# Recognition of CheX by a helical minibinder

The target was CheX, a bacterial chemotaxis protein, and the starting design was a 73-residue minibinder.

Target sequence: MLDTIDYSVKHFFKHILRSKLETTNSLDNAEYYGASICLGDNVKELSCYLIFKKESLQALASRLLGDDAKMSEDDYCDLCKEVANQIIGYAKRLLADAYDDYTISVPEYLGKVKDFKLGFTHEFFYKLEENTFCVGIIEKKK

Starting binder: DRLRLLTKLFKVGSRSYKVKNKEEIEYAIELLRRLLEEAKKEKNEEFYYFMSYIVNNYLDELDEKMREVEAKQ

Predicted starting complex, target first:
């Protein structure tokens, strides 16, 4: 499940968007925004937090909407939520091809993320071009 | 072209969270089906599978919303 989420992140940025994506060990000290989405089965639920440096979101918006796109805060909200939905939604479908009992929630916008001490049980750090983001996961048994 | 289809997917996906009535739901479903047909024409199997999985997730959610709207009538 965790490996499928990591694969889906890499697939989205490397193959679908054809962007330079690297793994890294930490986030830059910067302003971050994010969304959360839940992926669960009969046994457990993963709360997935996709947290992006603002500059990463700007780069992503330029890739998807063009270089001169002007984004409001509502547009950043929609972008965070939709990226979370596409990455975790694809992961859910890959898992469901082998096992049918997965559920996914509607994404929830977190706004500005000020505290990275959310108790993540697993963390993945990435660098989209020059800008960091992470996928933090809280695993809870049902 | 792939980026154009991804942009359309983003916009329809964002719209699908905000639909409130039968007409809006039906329009979102139509946009998703057309988008999948366009993705098929790109002749890129990996891109098509990605688009298909995401579109079907949205269609499943919209079908559930349609049943909820119809149950209130």
């Amino acid at each position: 499940m965790l490996d499928t989420i990591d694969y889906s992140v890499k697939h989205f940025f490397k193959h679908i968007l054809r962007s330079k994506l690297e793994t890294t060990n930490s986030l830059d000290n910067a302003e971050y925004y994010g969304a959360s989405i839940c992926l669960g089965d009969n046994v457990k639920e993963l709360s997935c937090y996709l947290i992006f440096k603002k500059e990463s979101l700007q780069a992503l918006a330029s890739r998807l909407l063009g270089d001169d796109a002007k984004m409001s805060e509502d547009d950043y909200c929609d972008l965070c939520k939709e990226v979370a939905n596409q990455i975790i939604g694809y992961a859910k479908r890959l898992l469901a091809d082998a096992y049918d009992d997965y559920t996914i929630s509607v994404p929830e916008y977190l706004g500005k993320v000020k505290d990275f001490k959310l108790g993540f049980t697993h963390e993945f750090f990435y660098k989209l071009e020059e800008n960091t983001f992470c996928v933090g996961i809280i695993e809870k048994k049902k | 072209d792939r980026l154009r289809l991804l942009t359309k997917l983003f916009k329809v996906g964002s719209r699908s969270y905000k639909v409130k009535n039968k007409e809006e739901i039906e329009y979102a479903i139509e946009l998703l089906r057309r988008l999948l047909e366009e993705a098929k024409k790109e002749k890129n199997e990996e891109f098509y599978y990605f688009m298909s999985y995401i579109v079907n997730n949205y269609l499943d959610e919209l079908d559930e919303k349609m049943r909820e709207v119809e149950a209130k009538q």

The binder rested its first and third helices against a largely helical face of CheX. On helix 1, F10 sat among target L64, L79, E82, V83 and Q86. On helix 3, F50 met target F12, I16 and Y90, while D60 formed a salt bridge with target R93.

All structures and binding effects here are computed estimates that only experiments could confirm. Each round edited the best design so far and was judged against it.

## Round 1: T7Y + N57W

Binder T7 hydrogen-bonded to the backbone of target L64, and N57 to target G89 and R93. The pair of edits was predicted to be damaging. No reliable binding mode emerged, perhaps because large rings could not fit where small polar groups had been.

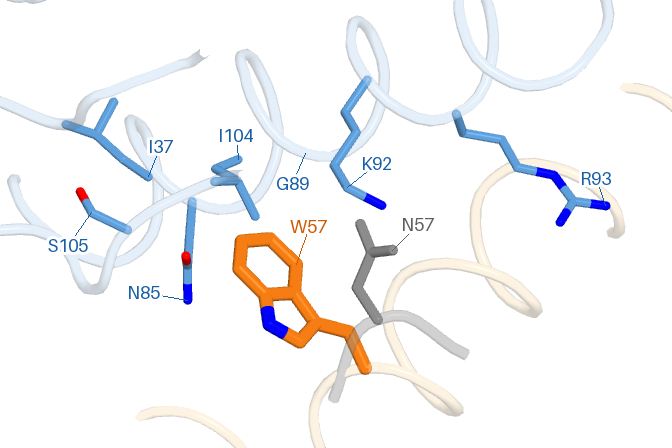
N57W near target G89 and R93, with the old side chain gray, the new one orange and target residues blue. Throughout, dashed lines are the polar contacts of just the one model drawn; the text counts only contacts that most of the models share.

## Round 2: F50H + Y58H

Binder F50 lay against target F12, I16 and Y90, and Y58 hydrogen-bonded to target E82 and N85. The histidines were predicted to be tolerated, without displacing the starting design. H50 bonded to target Q86 and H58 to E82, so a new polar contact may have offset lost packing.

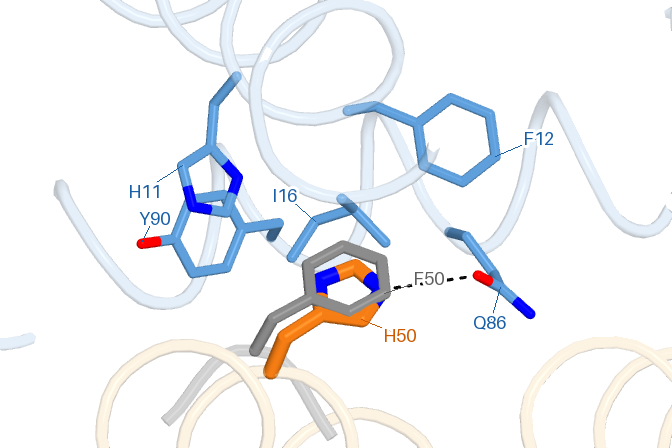
F50H with target F12, I16, Q86 and Y90.

## Round 3: L3Q + F10E + N57L

Binder L3 grazed target R63, F10 occupied its mostly hydrophobic pocket, and N57 bonded to target G89 and R93. The modelled interaction got weaker, with no dependable placement. Burying a carboxylate beside target E82 was a plausible cause.

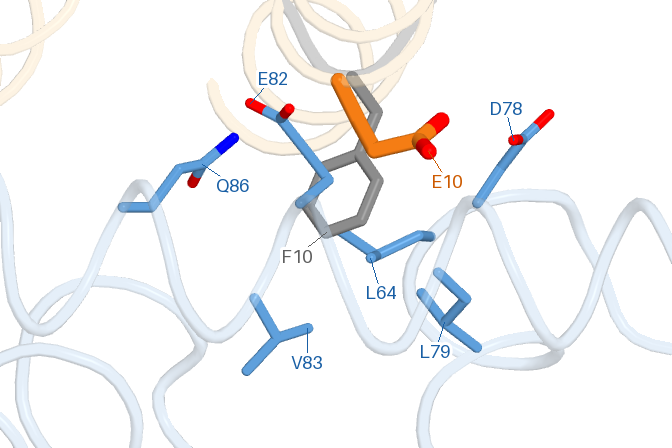
F10E, overlaid on the earlier pose, with target L64, L79, E82 and V83.

## Round 4: N21T + F50Y + Y58K

Binder N21, in a loop, had no steady partner; F50 touched target F12, I16 and Y90; Y58 bonded to target E82 and N85. This combination was predicted to be advantageous and was carried forward.

Y50 lay against target H11, I16 and Y90 and hydrogen-bonded to Q86, while K58 formed a salt bridge with target E82. T21 stayed clear. Either new polar contact could have helped.

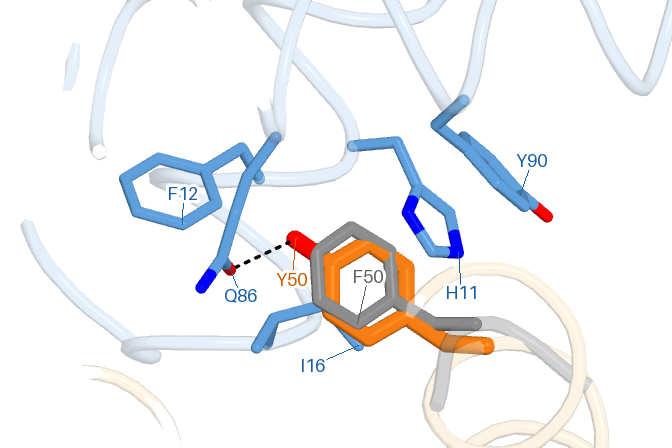
F50Y with target H11, I16, Q86 and Y90.

## Round 5: K11D + E46Y + E61T

Binder K11 leaned on target L65, E46 hydrogen-bonded to target H11, and E61 brushed target N85. Predicted binding weakened, and the complex became uncertain. Aspartate lacks lysine's long nonpolar stem, which may have mattered beside L65.

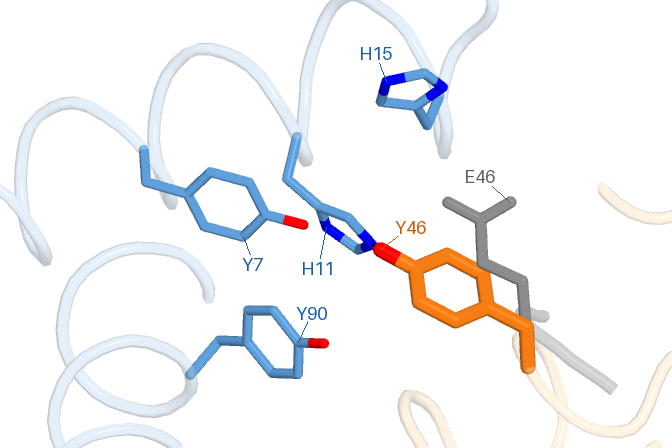
E46Y near target H11 and H15.

## Round 6: L9P + Y17L

Binder L9 lightly touched target E82 and Q86; Y17 contacted target K81 and P107 and bonded to E82. These edits were predicted to be severely damaging. The binder found no convincing position, possibly because proline, lacking a backbone NH, disrupted helix 1.

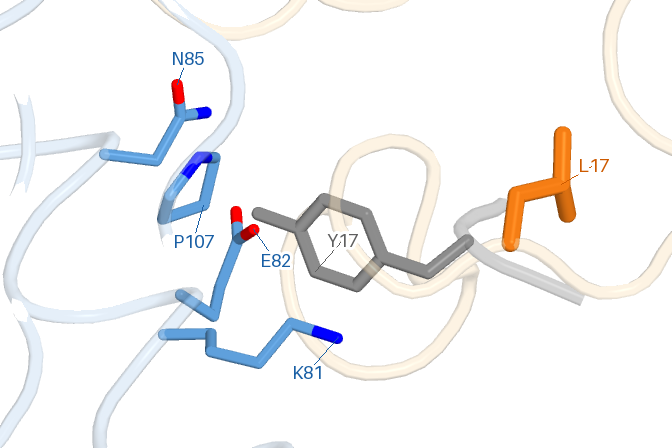
Y17L, overlaid on the earlier pose, with target K81, E82 and P107.

## Round 7: R2I + Y50F + K58Q

Binder R2 hydrogen-bonded to the backbone of target H15 and I16, Y50 bonded to target Q86, and K58 paired with target E82. The modelled interaction got much weaker and its geometry unreliable. Giving up polar contacts at several sites together was probably too costly.

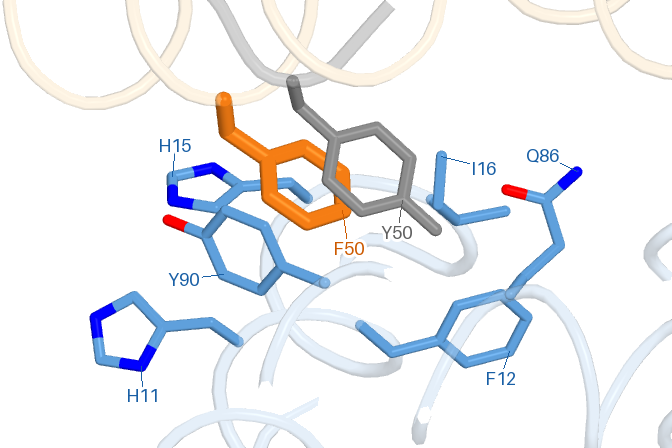
Y50F with target I16, Q86 and Y90.

## Round 8: T7E + Y50F

Binder T7 nestled against target L64 and L65, bonding to the former's backbone, and Y50 reached target Q86. Changing both was predicted to be damaging, and no trustworthy complex resulted. Glutamate likely suited the leucines poorly, though the missing tyrosine hydroxyl could also have contributed.

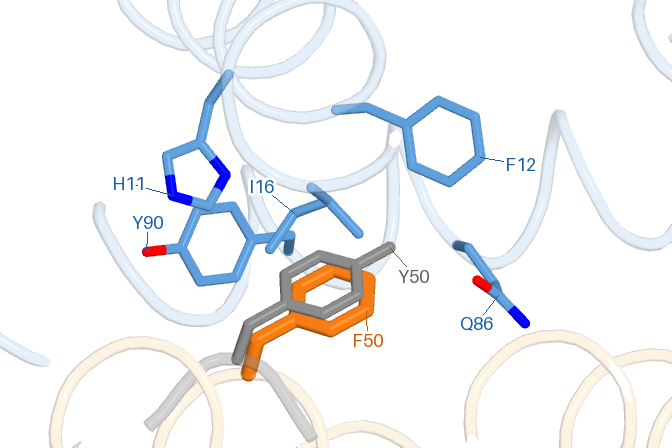
Y50F among target H11, F12, Q86 and Y90.

## Round 9: E61Q

Binder E61, on helix 3, only skimmed target N85. With this single edit the modelled interaction got stronger, and Q61 was kept. It hydrogen-bonded to N85, suggesting that a neutral amide, able to donate as well as accept, matched the asparagine better than a carboxylate did.

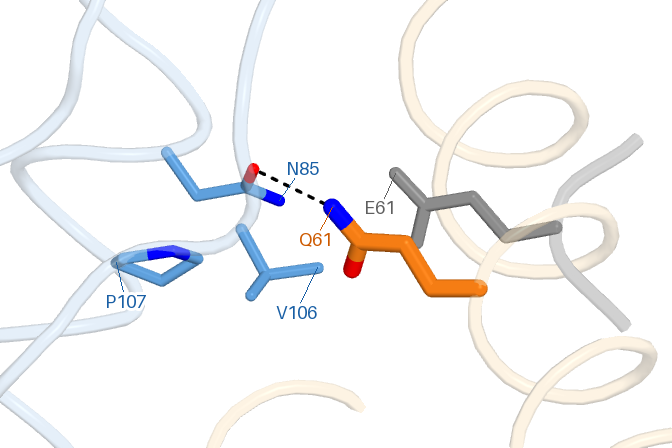
E61Q with target N85, V106 and P107.

## Round 10: Y17L + E64A

Binder Y17 touched target D78, K81 and P107 and bonded to E82; binder E64 had no steady partner. The edits were predicted to be advantageous, and both were retained.

L17 kept contact with target K81 and P107, and binder I54 regained target Y90. The contacts did not clearly explain the gain, but leucine's acceptability here pointed to proline as the problem in round 6.

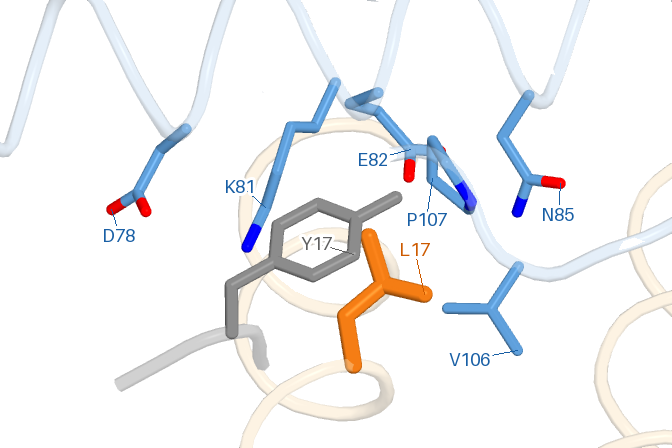
Y17L with target D78, K81, E82 and P107.

## Round 11: Y50F + I54M

Binder Y50 and I54 both contacted target Q86 and Y90. Predicted binding fell sharply, leaving no credible arrangement. Every return to F50 had fared badly, hinting that tyrosine fitted better, but each came with other edits; here, flexible methionine may also have loosened the packing.

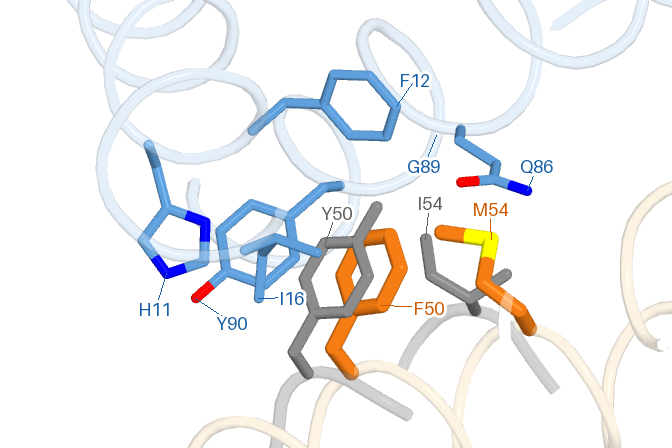
Y50F + I54M with target I16, Q86 and Y90.

## Round 12: L3Q + Y53K

Binder L3 was in slight contact with target R63; Y53 rested on target Y90 and R93 and hydrogen-bonded to D97. The modelled interaction strengthened, making this the best design so far.

Q3 bonded to the backbone of target R63. K53 preserved the packing and formed a salt bridge with target D97, so lysine's stem and charge both seemed well placed. Neither edit was tested alone.

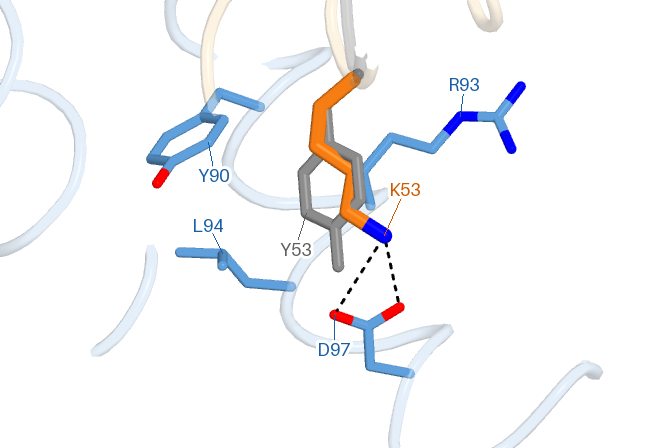
Y53K with target Y90, R93 and D97.

## Round 13: F10Y + K58S

Binder F10 sat among target L64, L65, L79, E82 and V83, and K58 formed a salt bridge with E82. The result was predicted to be advantageous, and both edits stayed.

Y10 kept most of the packing and hydrogen-bonded to the backbone of target L79, while S58 merely brushed target N85. The new bond may have outweighed the salt bridge, which was apparently dispensable.

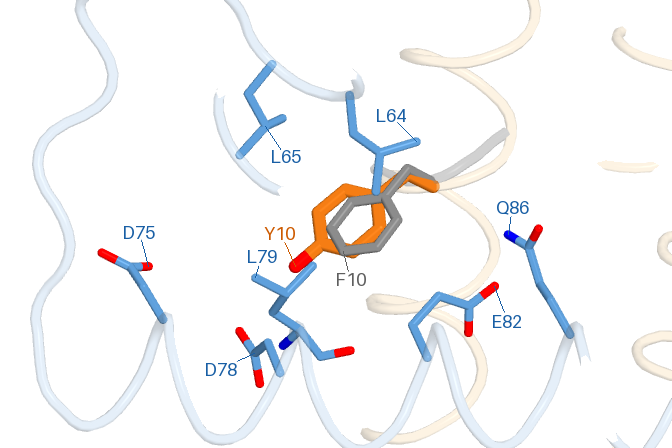
F10Y with target L64, L65, L79 and E82.

## Round 14: K53T + I54R

Binder K53 paired with target D97, and I54 lay against target Q86 and Y90. Replacing them was predicted to be highly damaging. T53 bonded to target R93 but lost D97; R54 left Y90 for a salt bridge with target E82. The new contacts apparently could not repay those losses.

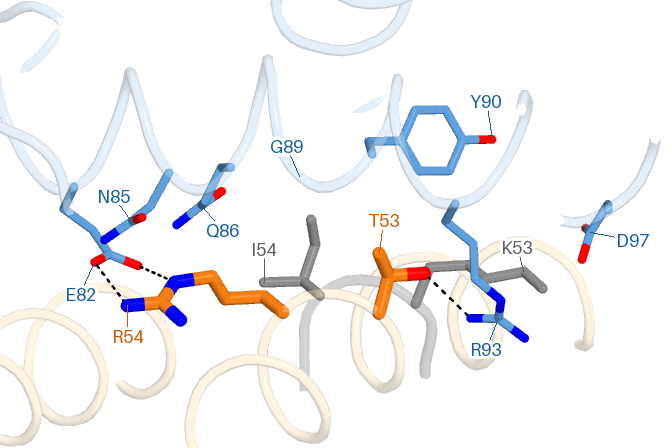
K53T + I54R with target E82, Y90, R93 and D97.

## Round 15: L9Q + K18S

Binder L9 leaned on target Q86, and K18 formed a salt bridge with target D78. The modelled interaction got weaker. Q9 hydrogen-bonded to target E82 and Q86, but S18 made no lasting contact. Those bonds probably did not compensate for the lost charge pair and leucine packing.

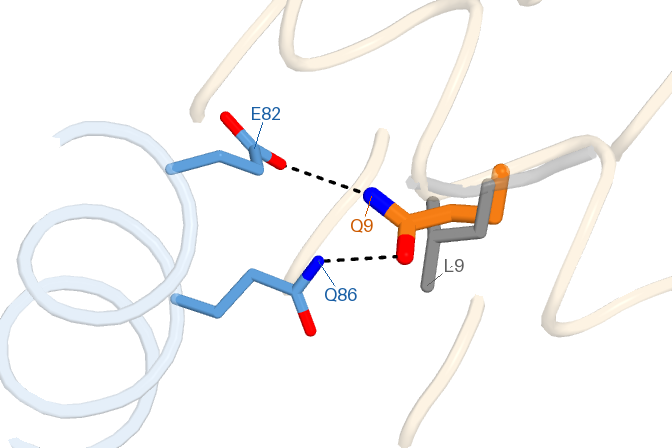
L9Q with target E82 and Q86.

## Round 16: N57K + Q61M

Binder N57 by now only grazed the surface around target G89 and R93, while Q61 bonded to target N85. The edits were predicted to be damaging.

K57 took up a bond to target N85, and M61 touched target V106. Positive charge gathering near target R93, which binder K53 now also approached, may have been unfavorable, as may the loss of the Q61 amide.

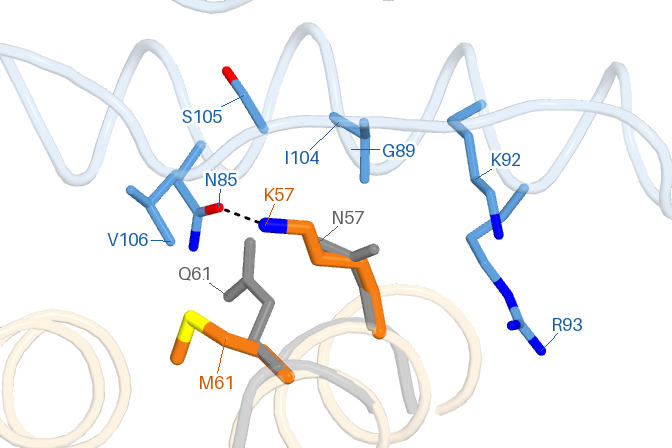
N57K + Q61M with target N85, G89, R93 and V106.

## Round 17: L6S + Y50W

Binder L6 touched target I16; Y50 contacted target H11, I16 and Y90 and bonded to Q86. Predicted binding was essentially unchanged, and the variant was set aside.

W50 lay against target F12, H15 and Y90, S6 made only faint contact, and binder R2 lost its backbone bonds. The larger ring and a new salt bridge between binder E46 and target K14 may have compensated, so the Q86 bond did not appear essential.

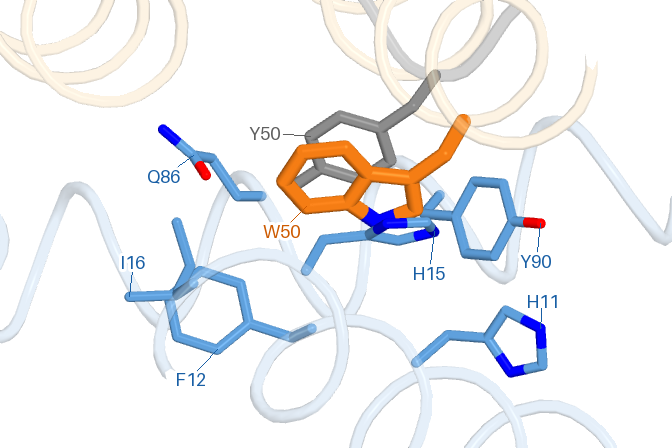
Y50W with target F12, H15, Q86 and Y90.

## Round 18: L9T + N57Q

Binder L9 rested on target Q86, and N57 hovered near target G89 and R93. The modelled interaction got far weaker. The binder shifted: Q57 now met target I16, Q86 and Y90, T9 scarcely reached the target, and R2 lost its backbone bonds. Shortening residue 9 or lengthening residue 57 may have unsettled the original fit.

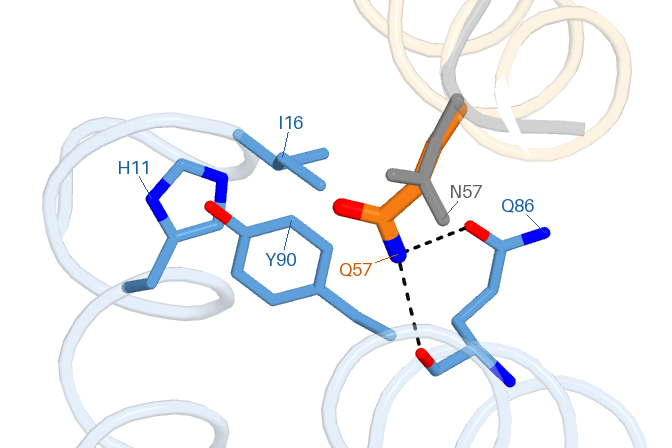
N57Q with target I16, Q86 and Y90, the old binder overlaid on the new pose.

## Round 19: Y10A + Q61P

Binder Y10 filled the pocket at target L64, L65 and L79, and Q61 bonded to target N85. This pair was predicted to be severely damaging. The binder moved, leaving A10 by target D78 and P61 by target R93. Removing the ring and putting proline into helix 3 were both likely liabilities.

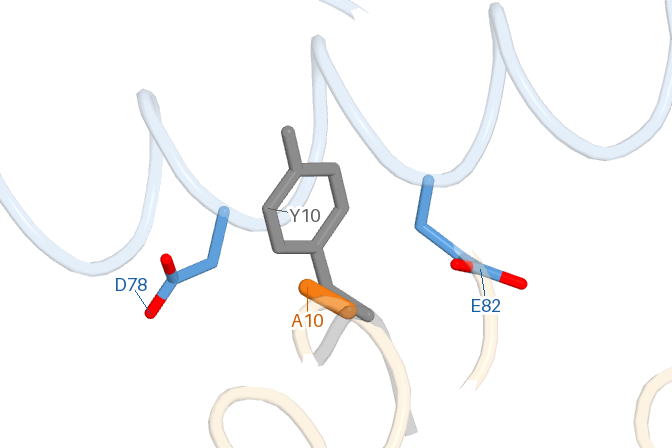
Y10A with target D78 and E82, the old binder overlaid on the new pose.

## What CheX wants from a binder

The best design came from round 13 and carried L3Q + F10Y + Y17L + N21T + F50Y + Y53K + Y58S + E61Q + E64A. Its interface was confidently modelled, and its predicted binding was far stronger than at the start.

Final binder: DRQRLLTKLYKVGSRSLKVKTKEEIEYAIELLRRLLEEAKKEKNEEFYYYMSKIVNNSLDQLDAKMREVEAKQ

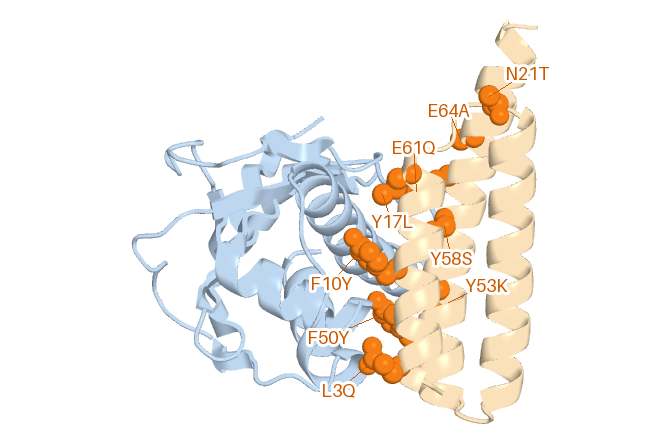
The final complex, with the target pale blue, the binder pale orange and side chains differing from the start as orange spheres.

The predictions favored an aromatic anchor on each contacting helix: binder Y10 among target L64, L65 and L79, and Y50 beside target I16 and Y90. Each combined packing with a hydrogen bond, although position 50 also accepted histidine or tryptophan alongside other edits. Aliphatic L9, L17 and I54 supported these anchors.

Around that core, the favored designs paired binder K18 with target D78, K53 with D97, and D60 with R93. Binder R2, Q3 and T7 bonded to the target backbone. A neutral amide at binder position 61, facing target N85, was the only gain traced to a single edit.

The predictions argued against helical prolines, an acidic or tiny residue at binder position 10, bulk or charge at 7, and replacing I54 or N57. Those edits all came in combinations, so their individual costs remained uncertain. New hydrogen bonds and salt bridges were no guarantee of stronger predicted binding when existing contacts were lost along the way.